A nanobody against a bacterial XRE family transcriptional regulator

The starting design was a 123-residue nanobody (VHH) that set all three of its CDR loops against a largely helical surface of a bacterial XRE family transcriptional regulator. Every structure and binding effect described here was computed, and none was measured.

Target sequence, possibly one domain of the protein: MSRELQNSPDILARAFGDVLRSVRKERGLSQEELGDESGYHRTYVSLLERGLKSPSLQTIFQLAHALNTPPSKLLADVEGVMREMTP

Starting design: QVQLVESGGGLAQAGGSLRLSCAASGRTIDDYTIAWFRQPPGKEREFVAAGSWRLDLTYYADSVKGRFTISRDNAKNTVYLQMNSLKPEDTAVYYCAAYDYFARGRAELYSYWGQGTQVTVSS

Computed backbone of the complex, before any changes:
């Protein structure tokens, strides 16, 4: 684990990825299925879940709608994970 | 939903070793943060170790760092706690727990719990 995780700009991207993957798996969707439903390639979904890309607001809404969950709930969970990632 | 079953507890001498197992069913352990907590006699439950292998992150309580190691075997869908250099203070019921997201040692976040396994370390 990198020393920089604690204060990294990547914390948001990593927290989003953790939440995104968990919700997707709960819905029983593959990365490809989520991509098809949200309008993104499977590769981009994979990058988001690994915390390697930051999603736009539009991307967050499209993914949340594809997951049949409010964007506000998704972001609340992201905030909780960020808190756990920050010492 | 994930089901967790601990095993491997028992009696050990101070300085000895034990390995605890947390066998998961229903879902793969890679979907969770898996943590070990313990409850010493007459004390509050306390954090021991956690692993989120999806994120390649592990954490240990200061009291066990360097002596205990959390690990996994994906083929068996099992998380282990290797406990070396045991002390009488390690005497406790040990629990494994799972949470859908990344977490550290806050027990109230964990949604799924095993039944516990007793570890007793004699001097």
């Amino acid at each position: 684990m990198s020393r920089e995780l604690q204060n990294s700009p990547d914390i948001l991207a990593r927290a989003f990825g953790d939440v995104l993957r968990s919700v997707r798996k709960e819905r029983g969707l593959s990365q490809e299925e989520l991509g098809d439903e949200s309008g993104y390639h499977r590769t981009y979904v994979s990058l988001l879940e690994r915390g390697l890309k930051s999603p736009s607001l539009q991307t967050i809404f499209q993914l949340a709608h594809a997951l049949n969950t409010p964007p506000s709930k998704l972001l609340a969970d992201v905030e909780g994970v960020m808190r756990e990632m920050t010492p | 939903q994930v089901q967790l079953v601990e095993s491997g507890g028992g009696l050990a001498q101070a300085g000895g070793s034990l390995r605890l197992s947390c066998a998961a069913s229903g879902r793969t352990i890679d979907d969770y943060t898996i943590a070990w907590f313990r409850q010493p006699p007459g004390k509050e439950r306390e954090f021991v170790a956690a692993g989120s292998w999806r994120l390649d992150l592990t954490y240990y309580a200061d009291s066990v760092k360097g002596r205990f190691t959390i690990s996994r075997d994906n083929a068996k869908n099992t998380v282990y706690l290797q406990m070396n250099s045991l002390k009488p203070e390690d005497t406790a019921v040990y629990y494994c727990a799972a949470y859908d997201y990344f977490a550290r040692g806050r027990a109230e976040l964990y949604s799924y719990w095993g039944q516990g396994t007793q570890v007793t370390v004699s001097s």

Residues are numbered sequentially along each chain, not by an antibody scheme. In CDR1, binder D31 formed salt bridges with target R21 and K25. In CDR2, binder R54 paired with target D18 while lying against the like-charged R21. Binder L55 rested on target D18 and made a backbone hydrogen bond to R14, and binder L57 touched target L5.

In CDR3, binder D100 made a backbone hydrogen bond to target S22. Binder Y101 lay across target V19, S22, D77 and V81 and hydrogen-bonded to D77, while binder F102 leaned on target E84 and M85 and made a backbone hydrogen bond to D18. Binder R104, R106 and L109 gathered around target E84. Each variant was made from the best design up to that point, called the parent sequence, and compared with it. All edits were to the binder.

1. With L55R and F102E, the binder was predicted to bind the target far less tightly. In the parent sequence, L55 had rested on target D18, and F102 on target E84 and M85. The variant could not be placed reliably, so its new contacts were unknown. Both edits exchanged a hydrophobic side chain for a charged one, and a glutamate beside target E84 may have been repelled.

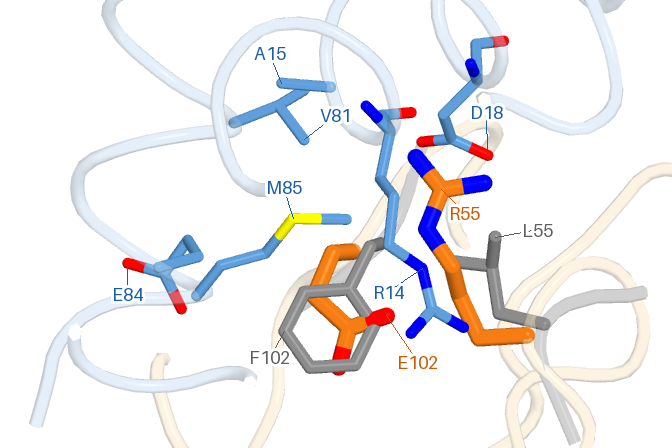
L55R and F102E overlaid on the parent pose near target R14, D18, E84 and M85, with old side chains gray, new ones orange and target residues blue. Only one of the repeated predictions is pictured each time, with dashes for its possible hydrogen bonds; a bond that most other predictions lack is treated as absent in the text.

2. In the D56G and L57I variant, the binder's predicted hold on the target was much weaker. Binder D56 had made no steady contact, whereas L57 had touched target L5, and no dependable bound arrangement emerged after the edits. Isoleucine branches closer to the backbone than leucine and may have fitted that spot poorly, although the two edits were not separated.

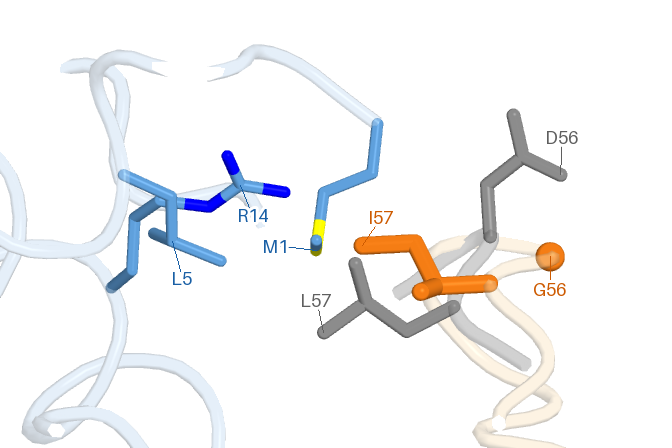
L57I and D56G overlaid on the parent pose, with target M1, L5 and R14.

3. The computed binding call for R54S, D100W and F102Y was a large loss. Serine could not replace the salt bridge from binder R54 to target D18. The other edits added bulk near target S22 and a hydroxyl to the ring that had met target E84 and M85. Any of these could have contributed, and the modelled complex was too uncertain to tell them apart.

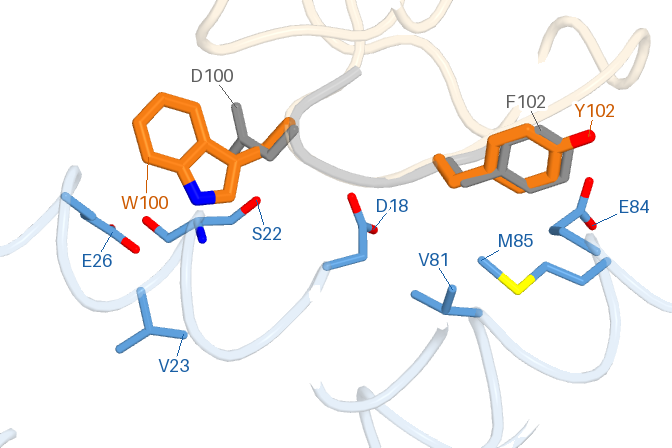
F102Y and D100W, with target D18, S22, E84 and M85.

4. With R54K and L109G, the binder was expected to bind much less tightly. Binder R54 had paired with target D18, and L109 had lain against target E84; where their replacements sat was unresolved. Lysine kept the positive charge but lacked arginine's flat, hydrogen-bonding guanidinium group, and glycine removed a side chain altogether. Conserving charge was not enough in this combination.

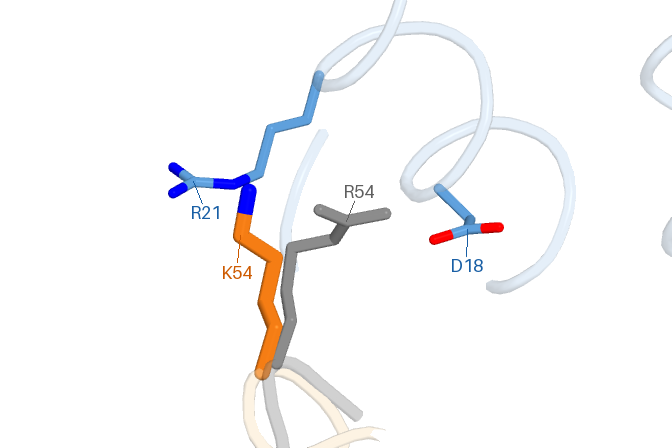
R54K overlaid on the parent pose, with target D18 and R21.

5. In the R54S, F102Y and E108D variant, the modelled hold on the target was far weaker. Binder E108 had no steady target contact, and the variant found no convincing placement. It shared R54S and F102Y with variant 3, which cast suspicion on losing the salt bridge to target D18, on making the ring beside target M85 more polar, or on both.

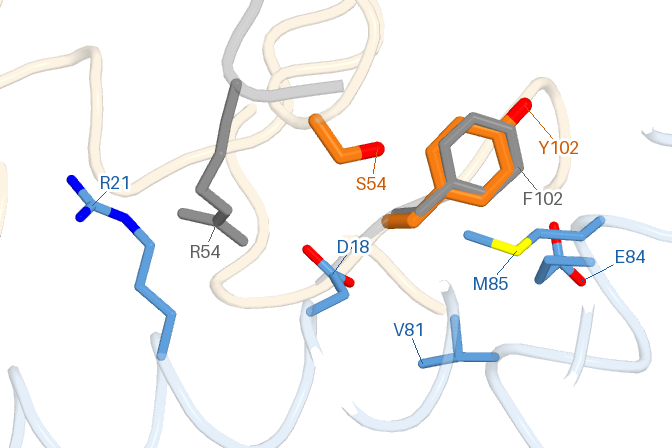
F102Y and R54S overlaid on the parent pose, with target D18, R21, E84 and M85.

6. The predicted binding call for D31E and R106G was a large loss. Binder D31 had formed salt bridges with target R21 and K25, and binder R106 with target E84. Glutamate kept the negative charge on a longer arm, while glycine gave up the pairing with E84. Either change could have upset the charge matching, but the new geometry remained uncertain.

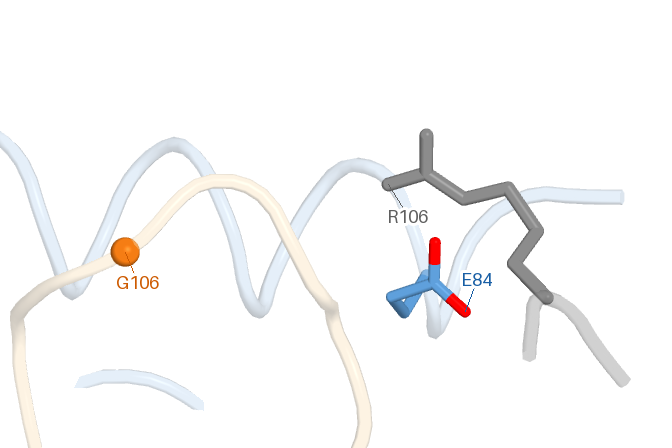
R106G overlaid on the parent pose, with target E84.

7. With R27N and D100E, the binder was predicted to bind far less tightly. Binder R27, in CDR1, had only grazed target K25 and E26, and D100 had bonded to target S22 through its backbone. Those contacts did not readily explain so large a drop, and the variant yielded no trustworthy complex to inspect.

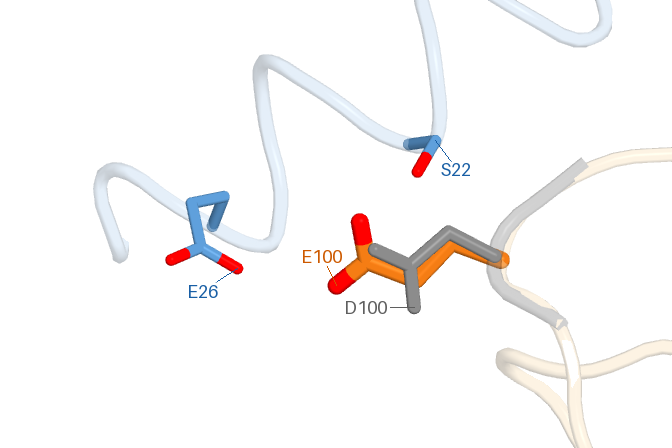
D100E overlaid on the parent pose, with target S22 and E26.

8. In the Y101T and R106H variant, the computed hold on the target was much weaker. Binder Y101 had spanned target V19, S22, D77 and V81, a reach that threonine probably could not match. Histidine, shorter than arginine and mostly neutral, was also an unlikely substitute in the salt bridge to target E84. Neither new side chain could be located with confidence.

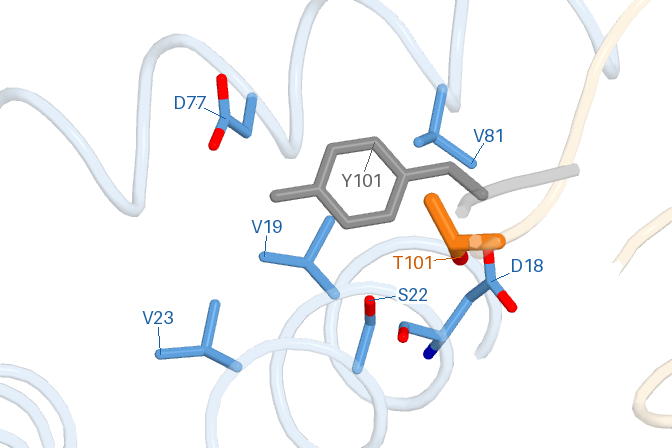
Y101T overlaid on the parent pose, with target V19, S22, D77 and V81.

9. The modelled binding call for R54V, Y59F and Y101W was a large loss. Valine removed the charge that had paired with target D18, and tryptophan put a larger ring system in place of the tyrosine that had hydrogen-bonded to target D77. Binder Y59 had no steady contact. The edits at 54 and 101 were thus the likelier causes, though no clear binding mode emerged.

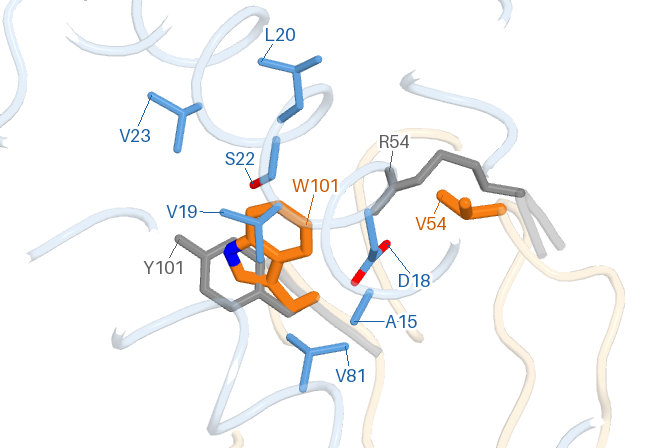
Y101W and R54V overlaid on the parent pose, with target D18, V19, S22 and V81.

10. With L55M and D100V, the binder was predicted to bind the target more tightly. Binder M55 kept the backbone hydrogen bond to target R14 and the contact with D18, and it now also nestled against R14 and M85. Binder V100 kept the backbone hydrogen bond to target S22, which did not require an aspartate side chain. Methionine's longer, flexible chain may have filled the space better than leucine, but shedding the charge at 100 could also have helped. Both edits were carried into the new parent sequence.

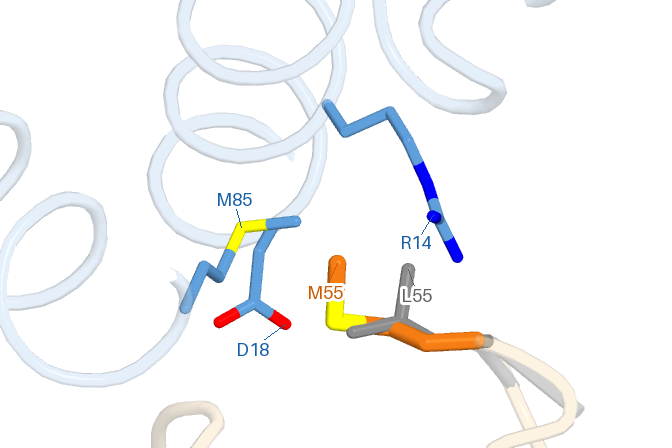
L55M, with target R14, D18 and M85.

11. In the R54Q and A103N variant, the binder's expected hold on the target was far weaker. Glutamine could offer hydrogen bonds but no salt bridge to target D18. Binder A103 had sat against target E84, where the larger asparagine may have been crowded. Both explanations were tentative because the variant's position on the target was poorly defined.

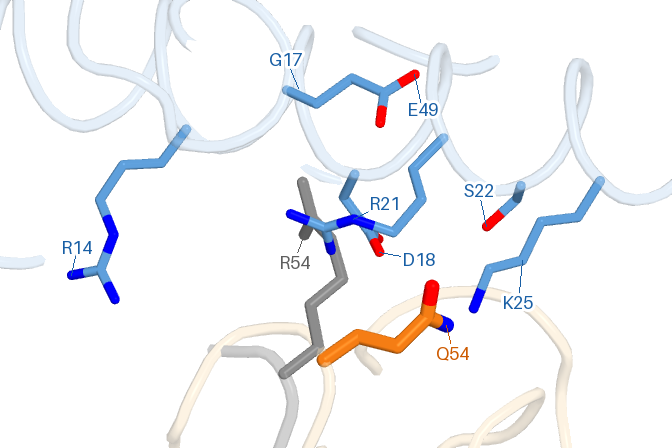
R54Q, with target R14, D18, R21 and K25.

12. The computed binding call for Y101R and L109E was a large loss. Binder R101 still lay against target V19, D77 and V81, and it formed a hydrogen bond to S22 and a salt bridge with D77. However, binder E109 put a negative charge beside target E84, where leucine had rested, and binder V100 lost its backbone hydrogen bond to target S22. These costs, perhaps with the loss of the aromatic ring, seemed to outweigh the new salt bridge.

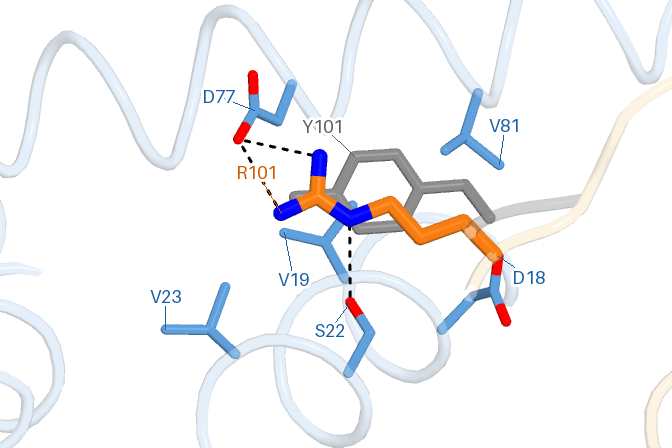
Y101R, with target V19, S22, D77 and V81.

13. With Y101D and R106N, the binder was predicted to bind much less tightly. Aspartate brought a short, negative side chain to a site lined by target V19, V81 and the likewise negative D77. Asparagine removed the charge that had paired with target E84. Both looked like poor chemical matches, although the new contacts could not be established.

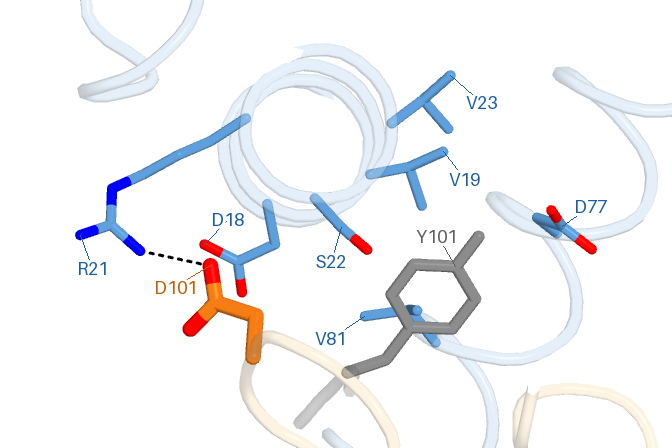
Y101D, with target V19, S22, D77 and V81.

14. In the D31F, R54K and A103V variant, the modelled hold on the target was far weaker. Phenylalanine could not keep the salt bridges to target R21 and K25, lysine reshaped the partner of target D18, and valine added bulk beside target E84. With three contact positions altered and no reliable complex, the loss could not be assigned to one edit.

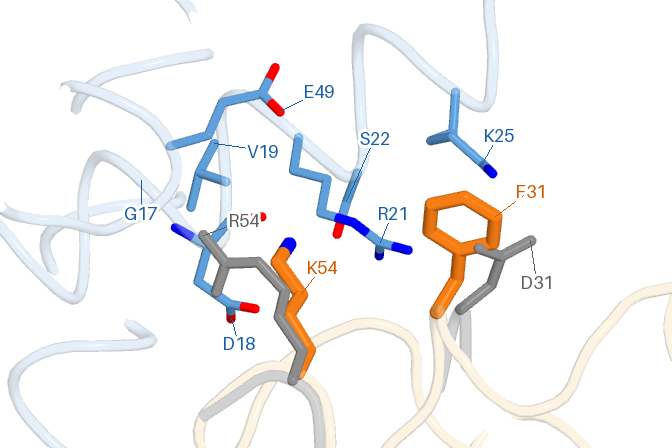
R54K and D31F overlaid on the parent pose, with target D18, R21 and K25.

15. The predicted binding call for T28D, D56G and T58I was a gain. None of these binder positions, 28 in CDR1 or 56 and 58 in CDR2, touched the target steadily before or after, so direct contacts did not explain the result. An effect on loop shape was possible. D56G had also been part of variant 2, which suggested that the earlier loss owed more to L57I or to the sequence context. All three edits joined the parent sequence.

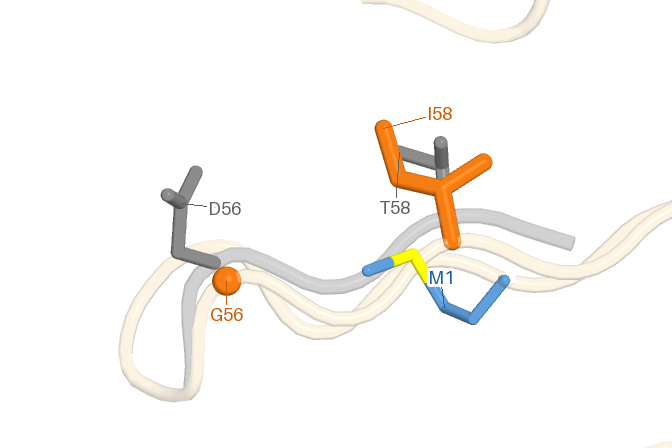
T58I and D56G, with target M1.

16. With R54K, G56L and Y101F, the binder was expected to bind far less tightly. Phenylalanine kept the ring but lacked the hydroxyl for hydrogen bonding to target D77, and lysine replaced an arginine that had lain along target D18 and R21. Leucine at 56, which had no steady contact in the parent sequence, may have restricted the loop. The variant had no well-defined placement to distinguish these possibilities.

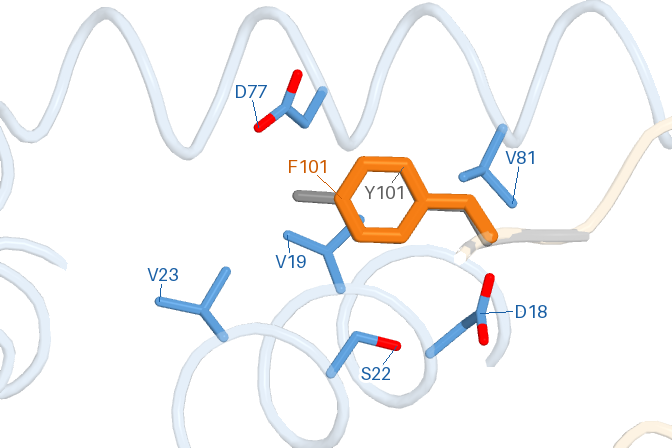
Y101F, with target V19, S22, D77 and V81.

17. In the G56A, Y59I and V100I variant, the computed hold on the target was weaker. Binder positions 56 and 59 remained without steady contacts, and I100 kept the backbone hydrogen bond to target S22. Binder Y101 even gained a contact with target V23, and binder R104 settled against target E84. The contacts did not account for the decline, a reminder that extra contact need not improve a design.

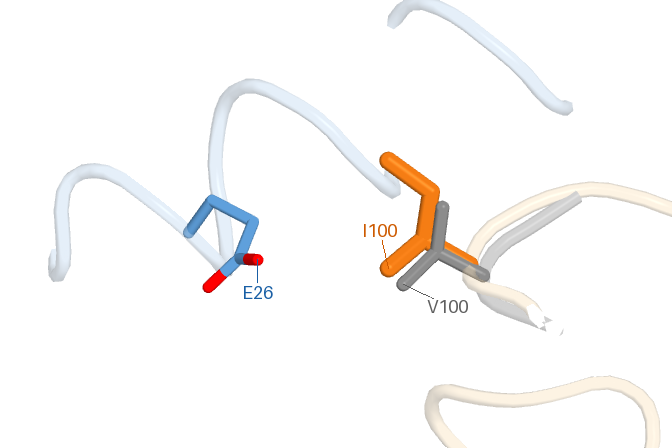
V100I, with target E26.

18. The modelled binding call for Y101H and F102I was a large loss. Binder H101 still touched target V19 and V81, but it lost S22 and D77 and hydrogen-bonded to D18 instead. Binder I102 kept the backbone hydrogen bond to target D18 and lay against D18, V81 and M85, giving up E84. Binder M55 also lost its packing against target D18 and M85, so the two larger aromatic residues may have helped organize the neighbouring interface.

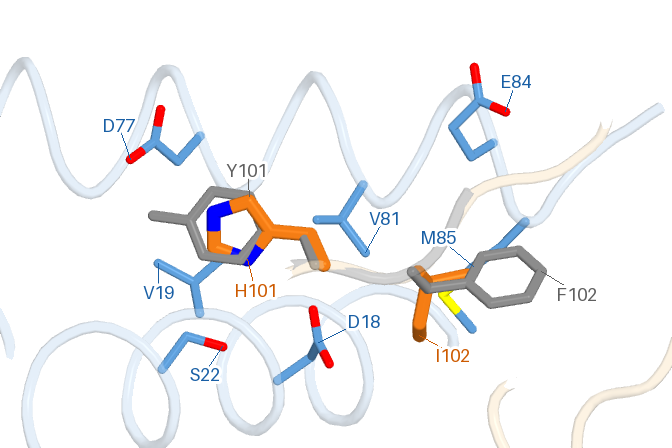
Y101H and F102I, with target D18, V19, D77, V81, E84 and M85.

The best design overall was variant 15, which carried T28D, L55M, D56G, T58I and D100V. It was predicted to bind far better than the starting design, with moderate confidence in the modelled interface.

Final design: QVQLVESGGGLAQAGGSLRLSCAASGRDIDDYTIAWFRQPPGKEREFVAAGSWRMGLIYYADSVKGRFTISRDNAKNTVYLQMNSLKPEDTAVYYCAAYVYFARGRAELYSYWGQGTQVTVSS

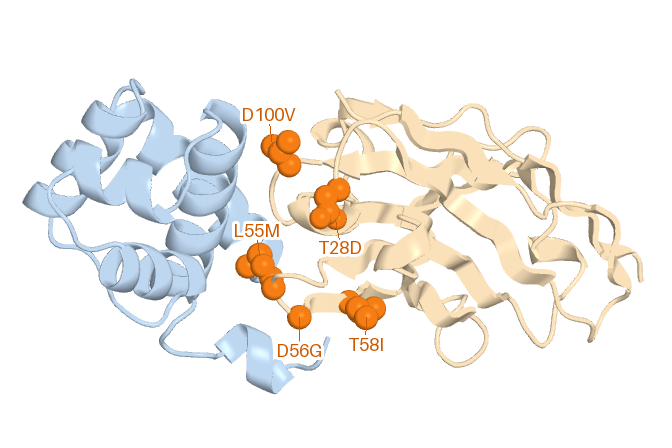
The whole final complex, with the target pale blue, the binder pale orange and the side chains that differ from the start as orange spheres.

Taken together, the predictions favored a binder with an aromatic centre and matched charges around it. At the centre were binder Y101, whose ring covered target V19 and V81 and which hydrogen-bonded to D77, and binder F102 against target E84 and M85. Around them, acidic binder D31 faced target R21 and K25, binder R54 paired with target D18, and binder R106 with target E84. Nonpolar binder A103 and L109 also rested on E84, while binder R104 hydrogen-bonded to the target backbone at E84 and T86 and touched P87. The predictions further favored flexible methionine at binder position 55, reaching target R14, D18 and M85, together with valine at 100, whose backbone held target S22. Binder D28, G56 and I58 were favored as a group, for reasons the contacts did not reveal.

The predictions disfavored every variant that replaced binder D31, R54, Y101, F102 or R106, even with a close relative, although each such edit came with others and none was tested alone. On that evidence, the changes to avoid were removing the salt bridges, reshaping the aromatic pair, and placing acidic side chains beside target D77 or E84.